Nanobody variants against 2-iminobutanoate/2-iminopropanoate deaminase

The target was 2-iminobutanoate/2-iminopropanoate deaminase from Negativicoccus succinicivorans.

Target sequence: MANIITDQAPAAVGPYVQGKTANGWCYVSGQLGLDPATGELPNDAVAQLVQALTNAAAILEAAGLSKEDIVKVTLYITDMGGFQTLNEAYAEFFGATKPARTCVEVSALPKGGAVVVDVIAYDEGAQ

Starting nanobody, numbered sequentially along the chain: EVQLVESGGGVVQPGGSLRLSCAASGFSISNYNLYWYRQAAGIERELIASILTNGSTVYVDSVKGRFTISRDNSENTMYLQMNSLRAEDTGLYYCTAREPSSPGPTGGKRPRYWGQGTLVTVSS

Co-folded model of the target and the binder:
């Protein structure tokens, strides 16, 4: 097992790591749309989604992986009424890559966030 | 043609040191994330250390504090300094290179280039 720590994603500010690898799998902690340099959230939910996905991808790259290696995405959002717009940005981020996905609406997210992204990836290319 | 060539492997006693090199040709490493993987007998290759284009480093717990990854972009070469070697460090050591992700859609996976491996044997 290995802990993944990179300055290209928001620093862990509690009792967790940015990512954890085991047996070719990488588990990324839920990512808010925080700017890794400033620690700020954008006001816009779409901007938060894009930044959250970017943060998750940065953690994967520190682990030798990339967004194309993602097997599962879980989206936690605070407003399902805005899902269509989020889904368009999500599709653009992934392009031809299509991970398995769950999306759920929740009553609140840390720091008043609109989106949290949770990803699991697998290092098939190392096999 | 793109090529990565590992060197510096050998036989060493426990507690000893080795320095591995990974020489790249056919591309500039300055635009690539670089990695060391280790493969012990009977298991899959596992990441042990990363060095990103900005110089940030990551180590797996089993090597942290004993191994140091570094890059010399002017020599187009990556290194792994291995200190306080243990029997469990025995294995084939591979270097890899991969371009960082870019924003927006891509048509497929970016290639991950691999070397042929260099053998490290830690035996008493």
């Amino acid at each position: 097992m290995a802990n993944i720590i990179t300055d290209q994603a928001p620093a862990a500010v509690g009792p967790y790591v940015q990512g954890k690898t085991a047996n070719g799998w990488c588990y990324v902690s839920g990512q808010l749309g925080l700017d890794p340099a400033t620690g700020e959230l954008p006001n816009d939910a779409v901007a938060q989604l894009v930044q959250a996905l970017t943060n998750a991808a940065a953690i994967l790259e520190a682990a030798g992986l990339s967004k194309e290696d993602i097997v599962k995405v879980t989206l936690y959002i605070t407003d399902m009424g805005g899902f269509q717009t989020l889904n368009e940005a999500y599709a653009e981020f992934f392009g031809a890559t299509k991970p398995a996905r769950t999306c759920v609406e929740v009553s609140a997210l840390p720091k008043g966030g609109a989106v949290v992204v949770d990803v699991i990836a697998y290092d098939e290319g190392a096999q | 043609e793109v090529q990565l060539v590992e060197s510096g492997g050998g036989v060493v006693q426990p507690g000893g040191s080795l320095r591995l090199s990974c020489a790249a040709s056919g591309f500039s490493i300055s635009n690539y994330n670089l990695y060391w993987y280790r493969q012990a007998a009977g298991i899959e290759r596992e990441l042990i250390a990363s060095i990103l284009t900005n110089g940030s480093t990551v180590y797996v717990d089993s090597v942290k504090g004993r191994f140091t990854i570094s890059r010399d972009n002017s020599e187009n070469t990556m290194y792994l300094q291995m200190n306080s070697l243990r029997a469990e460090d025995t294995g084939l050591y591979y270097c890899t290179a991969r371009e960082p992700s870019s924003p927006g859609p891509t048509g497929g996976k970016r290639p991950r280039y691999w070397g042929q491996g260099t053998l490290v044997t830690v035996s008493s």

Every structure and binding outcome described here was predicted by computation, and none was measured.

Step 1. In the binder's CDR2, serine 56 was changed to asparagine. The serine had hydrogen-bonded to target Asp7. Predicted binding was essentially unchanged, and the starting sequence remained the working design. Asn56 also bonded to Asp7, which suggests that either small polar side chain can serve as a donor to this carboxylate.

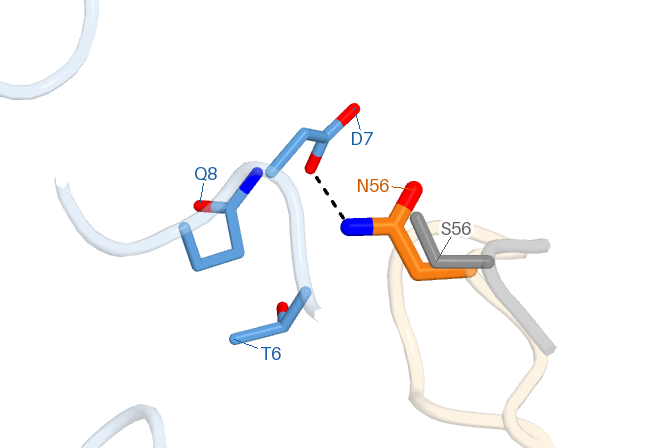
Serine 56 to asparagine beside target Thr6, Asp7 and Gln8, with the old side chain in gray, the new one in orange and target residues in blue. In every panel, a dashed line is a polar contact in that particular model; the text follows the consensus of the predictions, so the two can differ.

Step 2. Proline 105 in CDR3, which rested against target Glu92, was changed to serine. The variant came out ahead in the prediction and became the working design. Ser105 only grazed target Lys67, Glu68 and Gly95, and its neighbours Gly104 and Thr106 lost their hydrogen bonds to Lys67 and Glu68. Farther away, binder Ser56, Val58 and Asp61 gained contacts with target Gln8, Thr6 and Asn3, respectively. A looser loop may have let the binder settle against the target's N-terminal segment.

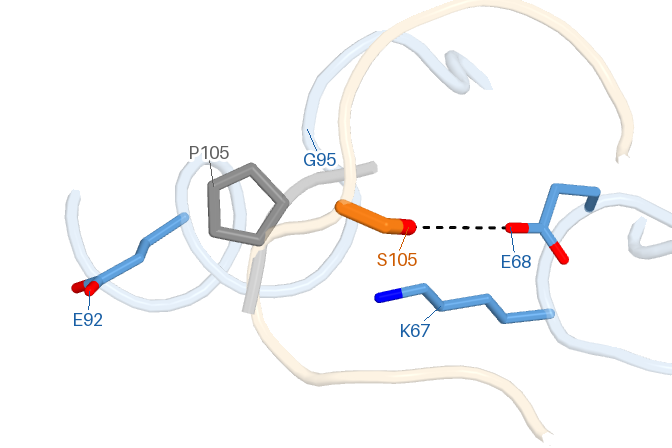
Proline 105 to serine, with target Lys67, Glu68, Glu92 and Gly95.

Step 3. The edit was serine 50 to arginine, at a CDR2 position that hydrogen-bonded to the backbone of target Ala62. Computed binding went down sharply, and Ser50 was kept. The complex could not be modelled with confidence, so the new contacts were unknown. A long, charged side chain probably did not fit so close to the target's main chain.

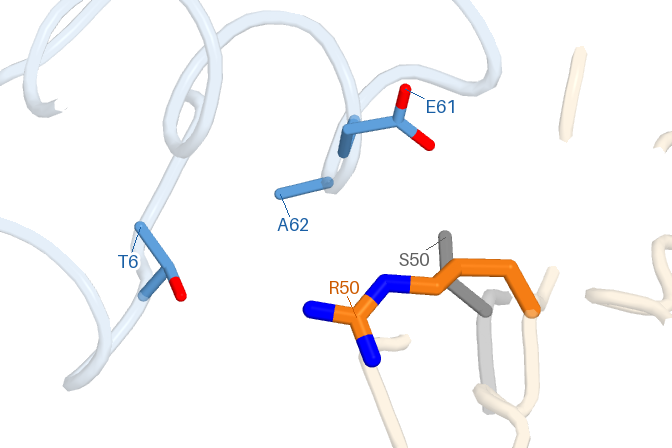
Serine 50 to arginine, with target Thr6, Glu61 and Ala62.

Step 4. Arginine 98 in CDR3, the salt-bridge partner of target Asp69, was changed to phenylalanine. The variant was inferior by the score and was set aside. Phe98 lay against target Gly64, Leu65 and Ser66, while binder Tyr37 and Arg45 lost hydrogen bonds to the target's C-terminal residues. In this design, the ring's packing apparently did not make up for the lost polar contacts.

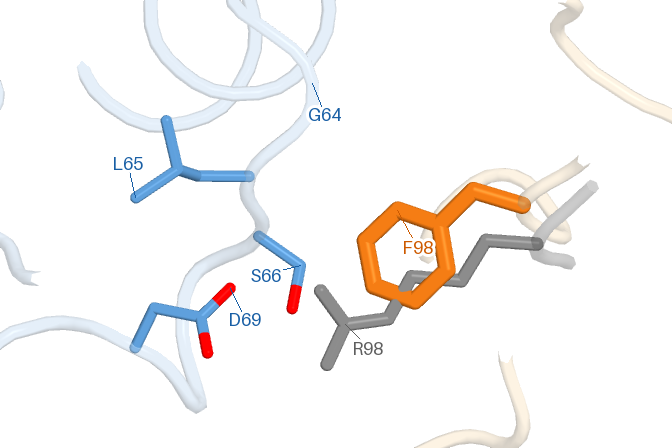
Arginine 98 to phenylalanine, with target Gly64, Leu65, Ser66 and Asp69.

Step 5. Glycine 104 in CDR3, then without a stable contact to the target, was changed to phenylalanine. Predicted binding was greatly reduced, so the glycine stayed. Phe104 did reach target Glu92, and the contacts alone did not explain the drop. The loop may need the small size or backbone freedom of glycine here.

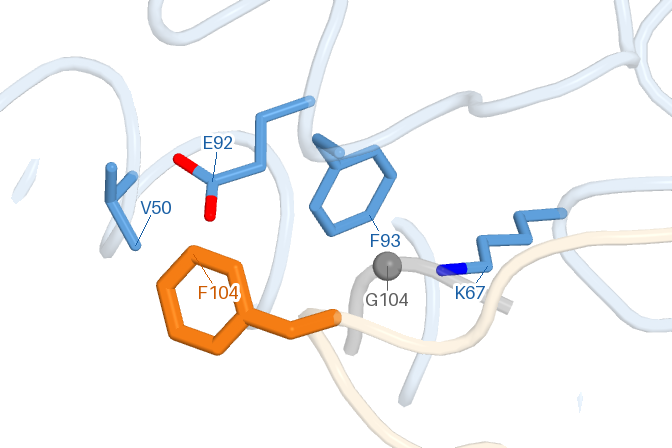
Glycine 104 to phenylalanine, with target Val50, Lys67, Glu92 and Phe93.

Step 6. Arginine 110 in CDR3, which formed a salt bridge with target Glu68, was changed to lysine. Computed binding went up, and the edit entered the working design. Lys110 made no lasting contact with the target. Binder Arg45 also lost its hydrogen bond to target Gly125, and binder Lys109 its salt bridge to target Glu124, so the contacts left the gain unexplained.

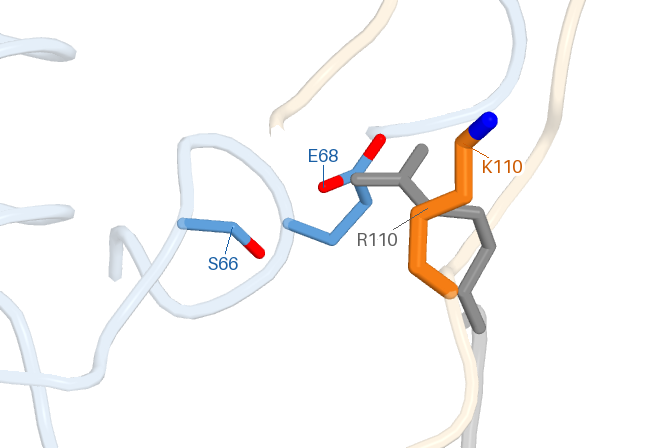
Arginine 110 to lysine, with target Ser66 and Glu68.

Step 7. Binder arginine 98, still paired with target Asp69, was changed to histidine. This variant came out far behind in the prediction and was dropped. His98 only brushed target Gly64, Leu65 and Ser66. The side chain of binder Ser101 switched from target Glu61 to Lys67 and Glu68, and binder Lys109 came away from Glu68. With the loop as it then stood, a shorter, mostly neutral side chain seemed to offer little in place of the salt bridge.

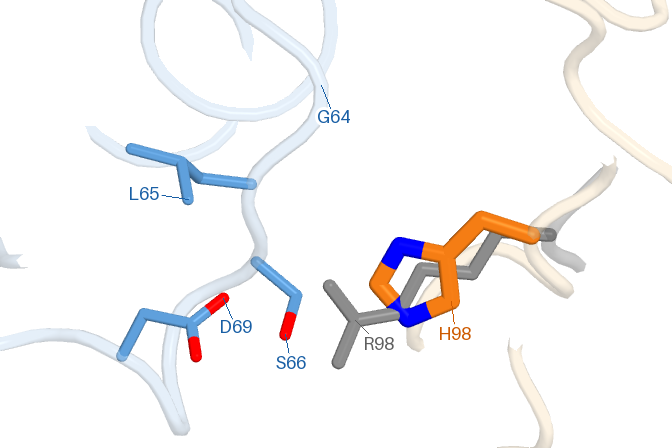
Arginine 98 to histidine, with target Gly64, Leu65, Ser66 and Asp69.

Step 8. Three CDR3 edits were combined: serine 101 to isoleucine, serine 102 to methionine and glycine 104 to alanine. Ser101 had hydrogen-bonded to target Glu61 through both backbone and side chain, and the backbones of the other two had bonded to target Lys67. The set was expected to reduce affinity severely and was not kept. Ile101 retained the backbone bond and touched target Ala57, Glu61 and Ser66, but Met102 and Ala104 no longer held the target, and CDR2 lost contacts with target Thr6 and Gln8. The added bulk may have displaced the loop, though no single edit could be blamed.

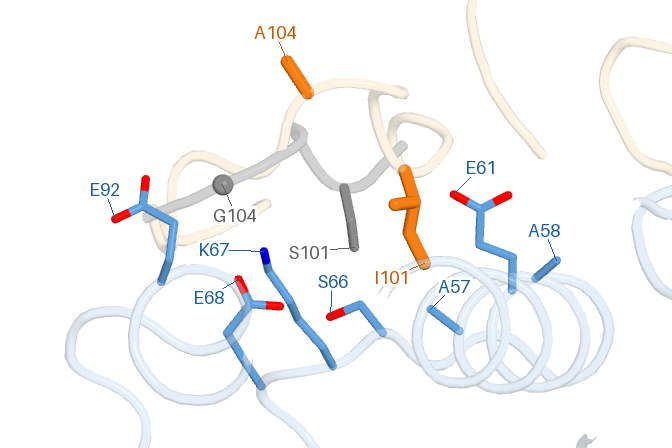
Serine 101 to isoleucine and glycine 104 to alanine, with target residues including Ala57, Glu61, Ser66 and Lys67.

Step 9. Binder serine 102, whose backbone hydrogen-bonded to target Lys67, was changed to glycine. The variant was about level by the score, and the working design kept the serine. Gly102 made the same bond, while binder Ser101 gained contacts with target Lys67 and Glu68. Position 102 appeared to act through its main chain, with little need for a hydroxyl.

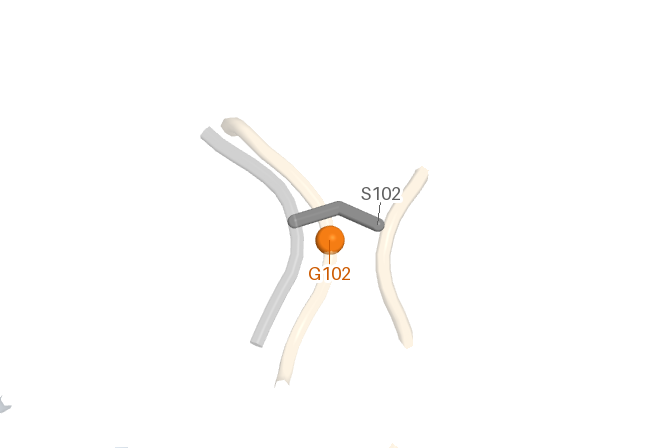
Serine 102 to glycine, with no target residue near enough to be drawn.

Step 10. This step changed tyrosine 35 to valine in CDR1, asparagine 54 to glycine in CDR2 and glycine 104 to alanine in CDR3. Tyr35 had hydrogen-bonded to the backbone of target Glu61 and covered Gly64, Asn54 had bonded to target Gln8, and the Gly104 backbone to target Lys67. Computed binding fell steeply, and all three edits were discarded. Those bonds were gone: Val35 and Ala104 only skimmed the target, and Gly54 had no stable partner. Binder Ser56 and Val58 also let go of target residues 6 to 8. Losses across all three loops probably contributed, but their shares could not be separated.

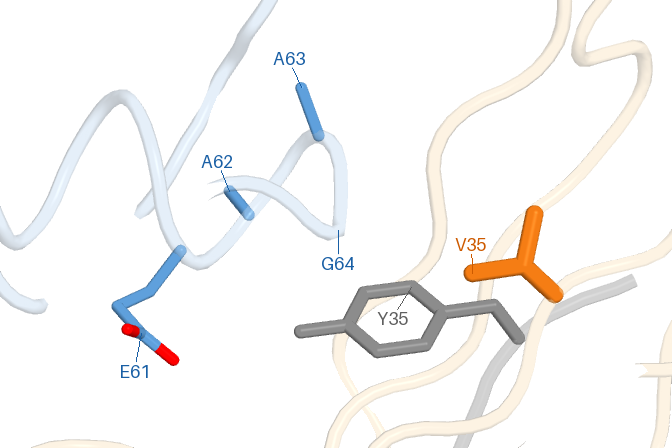
Tyrosine 35 to valine, with target Glu61, Ala62, Ala63 and Gly64.

Step 11. The edits, all in CDR3, were serine 102 to glycine, serine 105 to proline and threonine 106 to serine. The Ser102 backbone had bonded to target Lys67 and the Ser105 backbone to that of target Glu92, while Thr106 had no consistent contact. Predicted binding was improved, and all three passed into the working design. Gly102 kept its bond and Pro105 leaned on Glu92. Ser106 sat against target Glu68, hydrogen-bonded to it and to Thr97, and made a main-chain bond with Ala96. Binder Ser101 turned its hydroxyl from target Glu61 to Glu68, and binder Asn33 took up Glu61. The network around Ser106 was a plausible source of the gain, although the edits may have acted together.

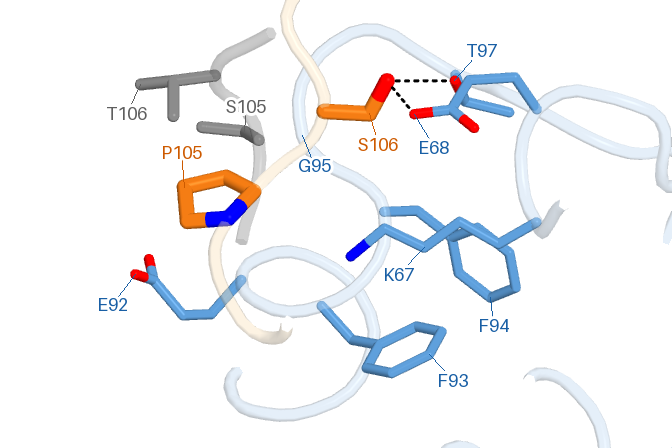
Threonine 106 to serine and serine 105 to proline, with the old binder laid onto the new pose near target Lys67, Glu68, Glu92 and Thr97.

Step 12. Within CDR3, arginine 98 was changed to histidine, glycine 107 to threonine and lysine 110 to arginine. Arg98 had paired with target Asp69, Gly107 had lightly touched target Ala96, and Lys110 had no regular partner. Predicted binding was about unchanged, and none of the edits was carried forward. His98 hydrogen-bonded to the backbone of target Gly64 and met Leu65, Thr107 stayed at the edge of Ala96, and Arg110 regained the salt bridge to target Glu68. These contacts may have offset the loss of the Asp69 pairing.

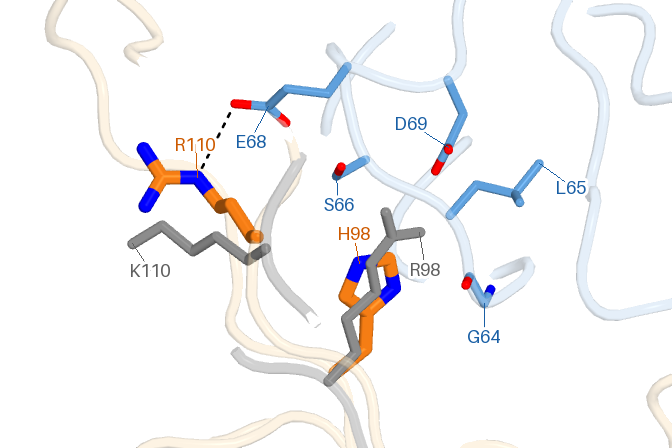
Arginine 98 to histidine and lysine 110 to arginine, with target Gly64, Leu65, Ser66, Glu68 and Asp69.

Step 13. The edit of arginine 98 to histidine was made alone, on a working design in which that arginine bridged to target Asp69. Computed binding held roughly steady, and Arg98 stayed. His98 again bonded to the backbone of target Gly64. The same edit had been very costly in step 7, where that bond was absent, so the loop edits of step 11 seemed to have made histidine tolerable, perhaps by positioning it better.

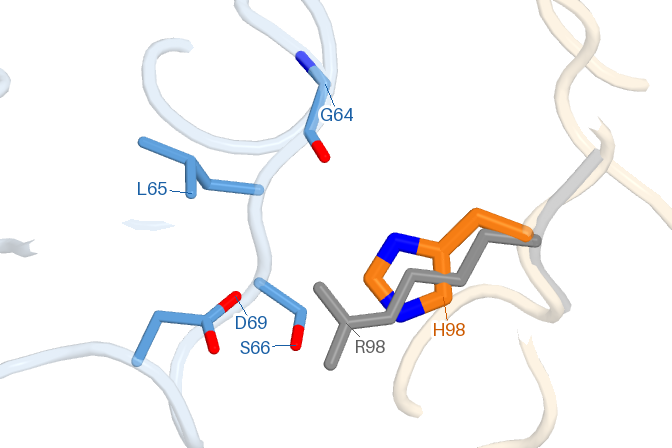
Arginine 98 to histidine, beside target Gly64, Leu65, Ser66 and Asp69.

Step 14. The binder's tyrosine 35 was changed to phenylalanine, glycine 102 to arginine and glycine 104 to alanine. Tyr35 had engaged target Gly64 and the Glu61 backbone, and both glycines had made backbone hydrogen bonds to target Lys67. The variant was far inferior by the score and was not retained. No reliable placement on the target was obtained. Removing the tyrosine hydroxyl, crowding the glycine positions, or both could have been responsible.

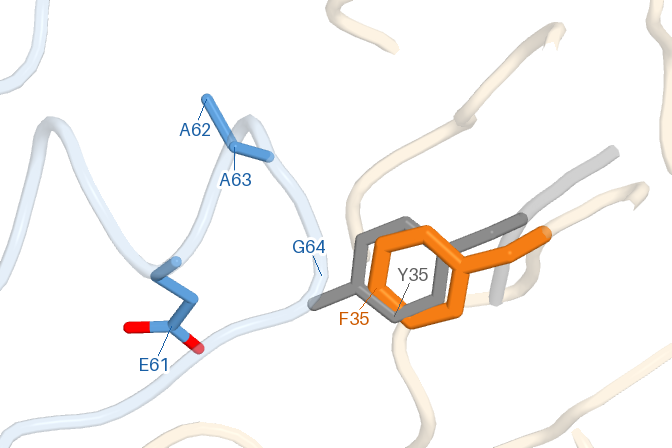
Tyrosine 35 to phenylalanine, with target Glu61, Ala62, Ala63 and Gly64.

Step 15. Serine 106 in CDR3, which hydrogen-bonded to target Glu68, Ala96 and Thr97, was changed to histidine. The edit was expected to reduce affinity, so the serine remained. His106 found no stable contact, and binder Lys109 lost its salt bridge to target Glu124. The ring was probably too large for the spot that the serine hydroxyl had occupied.

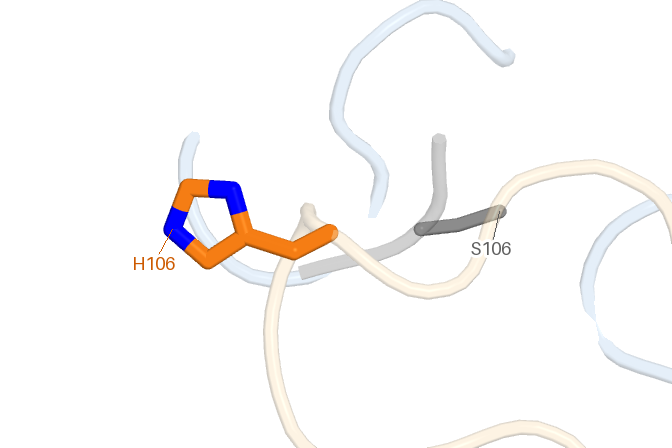
Serine 106 to histidine, with the old binder laid onto the new pose and no target residue near enough to be drawn.

Step 16. Tyrosine 59 in CDR2, in only glancing contact with target Asn3, was changed to alanine. The variant came out about even in the prediction, and the working design stood. Ala59 had no persistent contact, which suggests that the ring had added little to the interface.

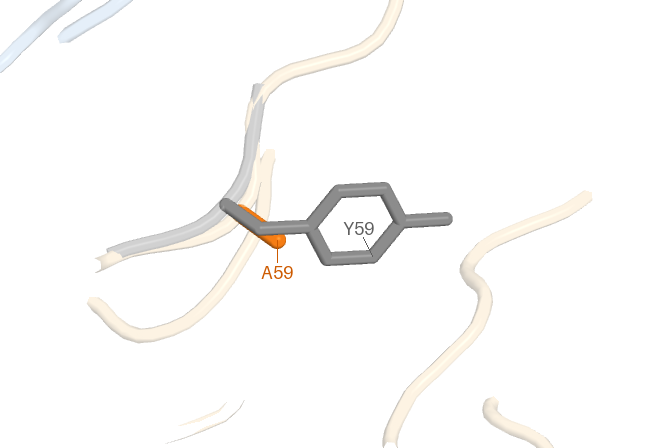
Tyrosine 59 to alanine, with no target residue close enough to appear.

The best design overall was the working design from step 11, which came out far ahead of the start in the prediction and had a confidently modelled interface. It differed from the start by serine 102 to glycine, threonine 106 to serine and arginine 110 to lysine, position 105 having returned to proline.

Final sequence: EVQLVESGGGVVQPGGSLRLSCAASGFSISNYNLYWYRQAAGIERELIASILTNGSTVYVDSVKGRFTISRDNSENTMYLQMNSLRAEDTGLYYCTAREPSGPGPSGGKKPRYWGQGTLVTVSS

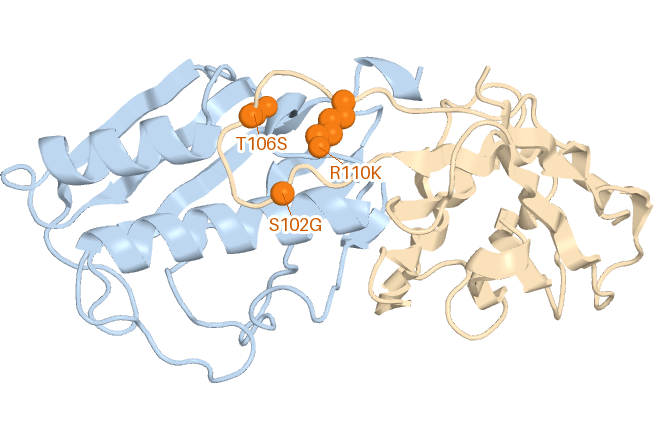
The whole final complex, with the target in pale blue, the binder in pale orange and the side chains that differ from the start as orange spheres.

Against this target, the predictions favored a largely polar interface built on exposed backbone and acidic side chains. At its centre, binder Tyr35 and the small Ser50 hydrogen-bonded to the backbones of target Glu61 and Ala62. On one side, binder Asn54, Ser56, Val58, Val60 and Asp61 lined the target's N-terminal segment, with serine or asparagine serving at position 56. Elsewhere, binder Arg98, Lys109 and Arg112 supplied positive charge to target Asp69, Asp123 and Glu124, although Lys109 and Arg112 were never varied. An extra salt bridge was not always a gain, since lysine without one outranked arginine at binder position 110.

In CDR3, the predictions favored small residues that brought the loop close to target Glu61, Lys67 and Glu68: serine at 101 and 106, glycine or serine at 102, and glycine at 104. The preference at 105 and the tolerance of histidine at 98 appeared to depend on the rest of the loop, and arginine was the safer choice at 98. The predictions disfavored arginine at 50, phenylalanine at 98 or 104, and histidine at 106. Every variant that replaced Gly104 or Tyr35 fell far behind, though Tyr35 was only ever changed alongside Gly104.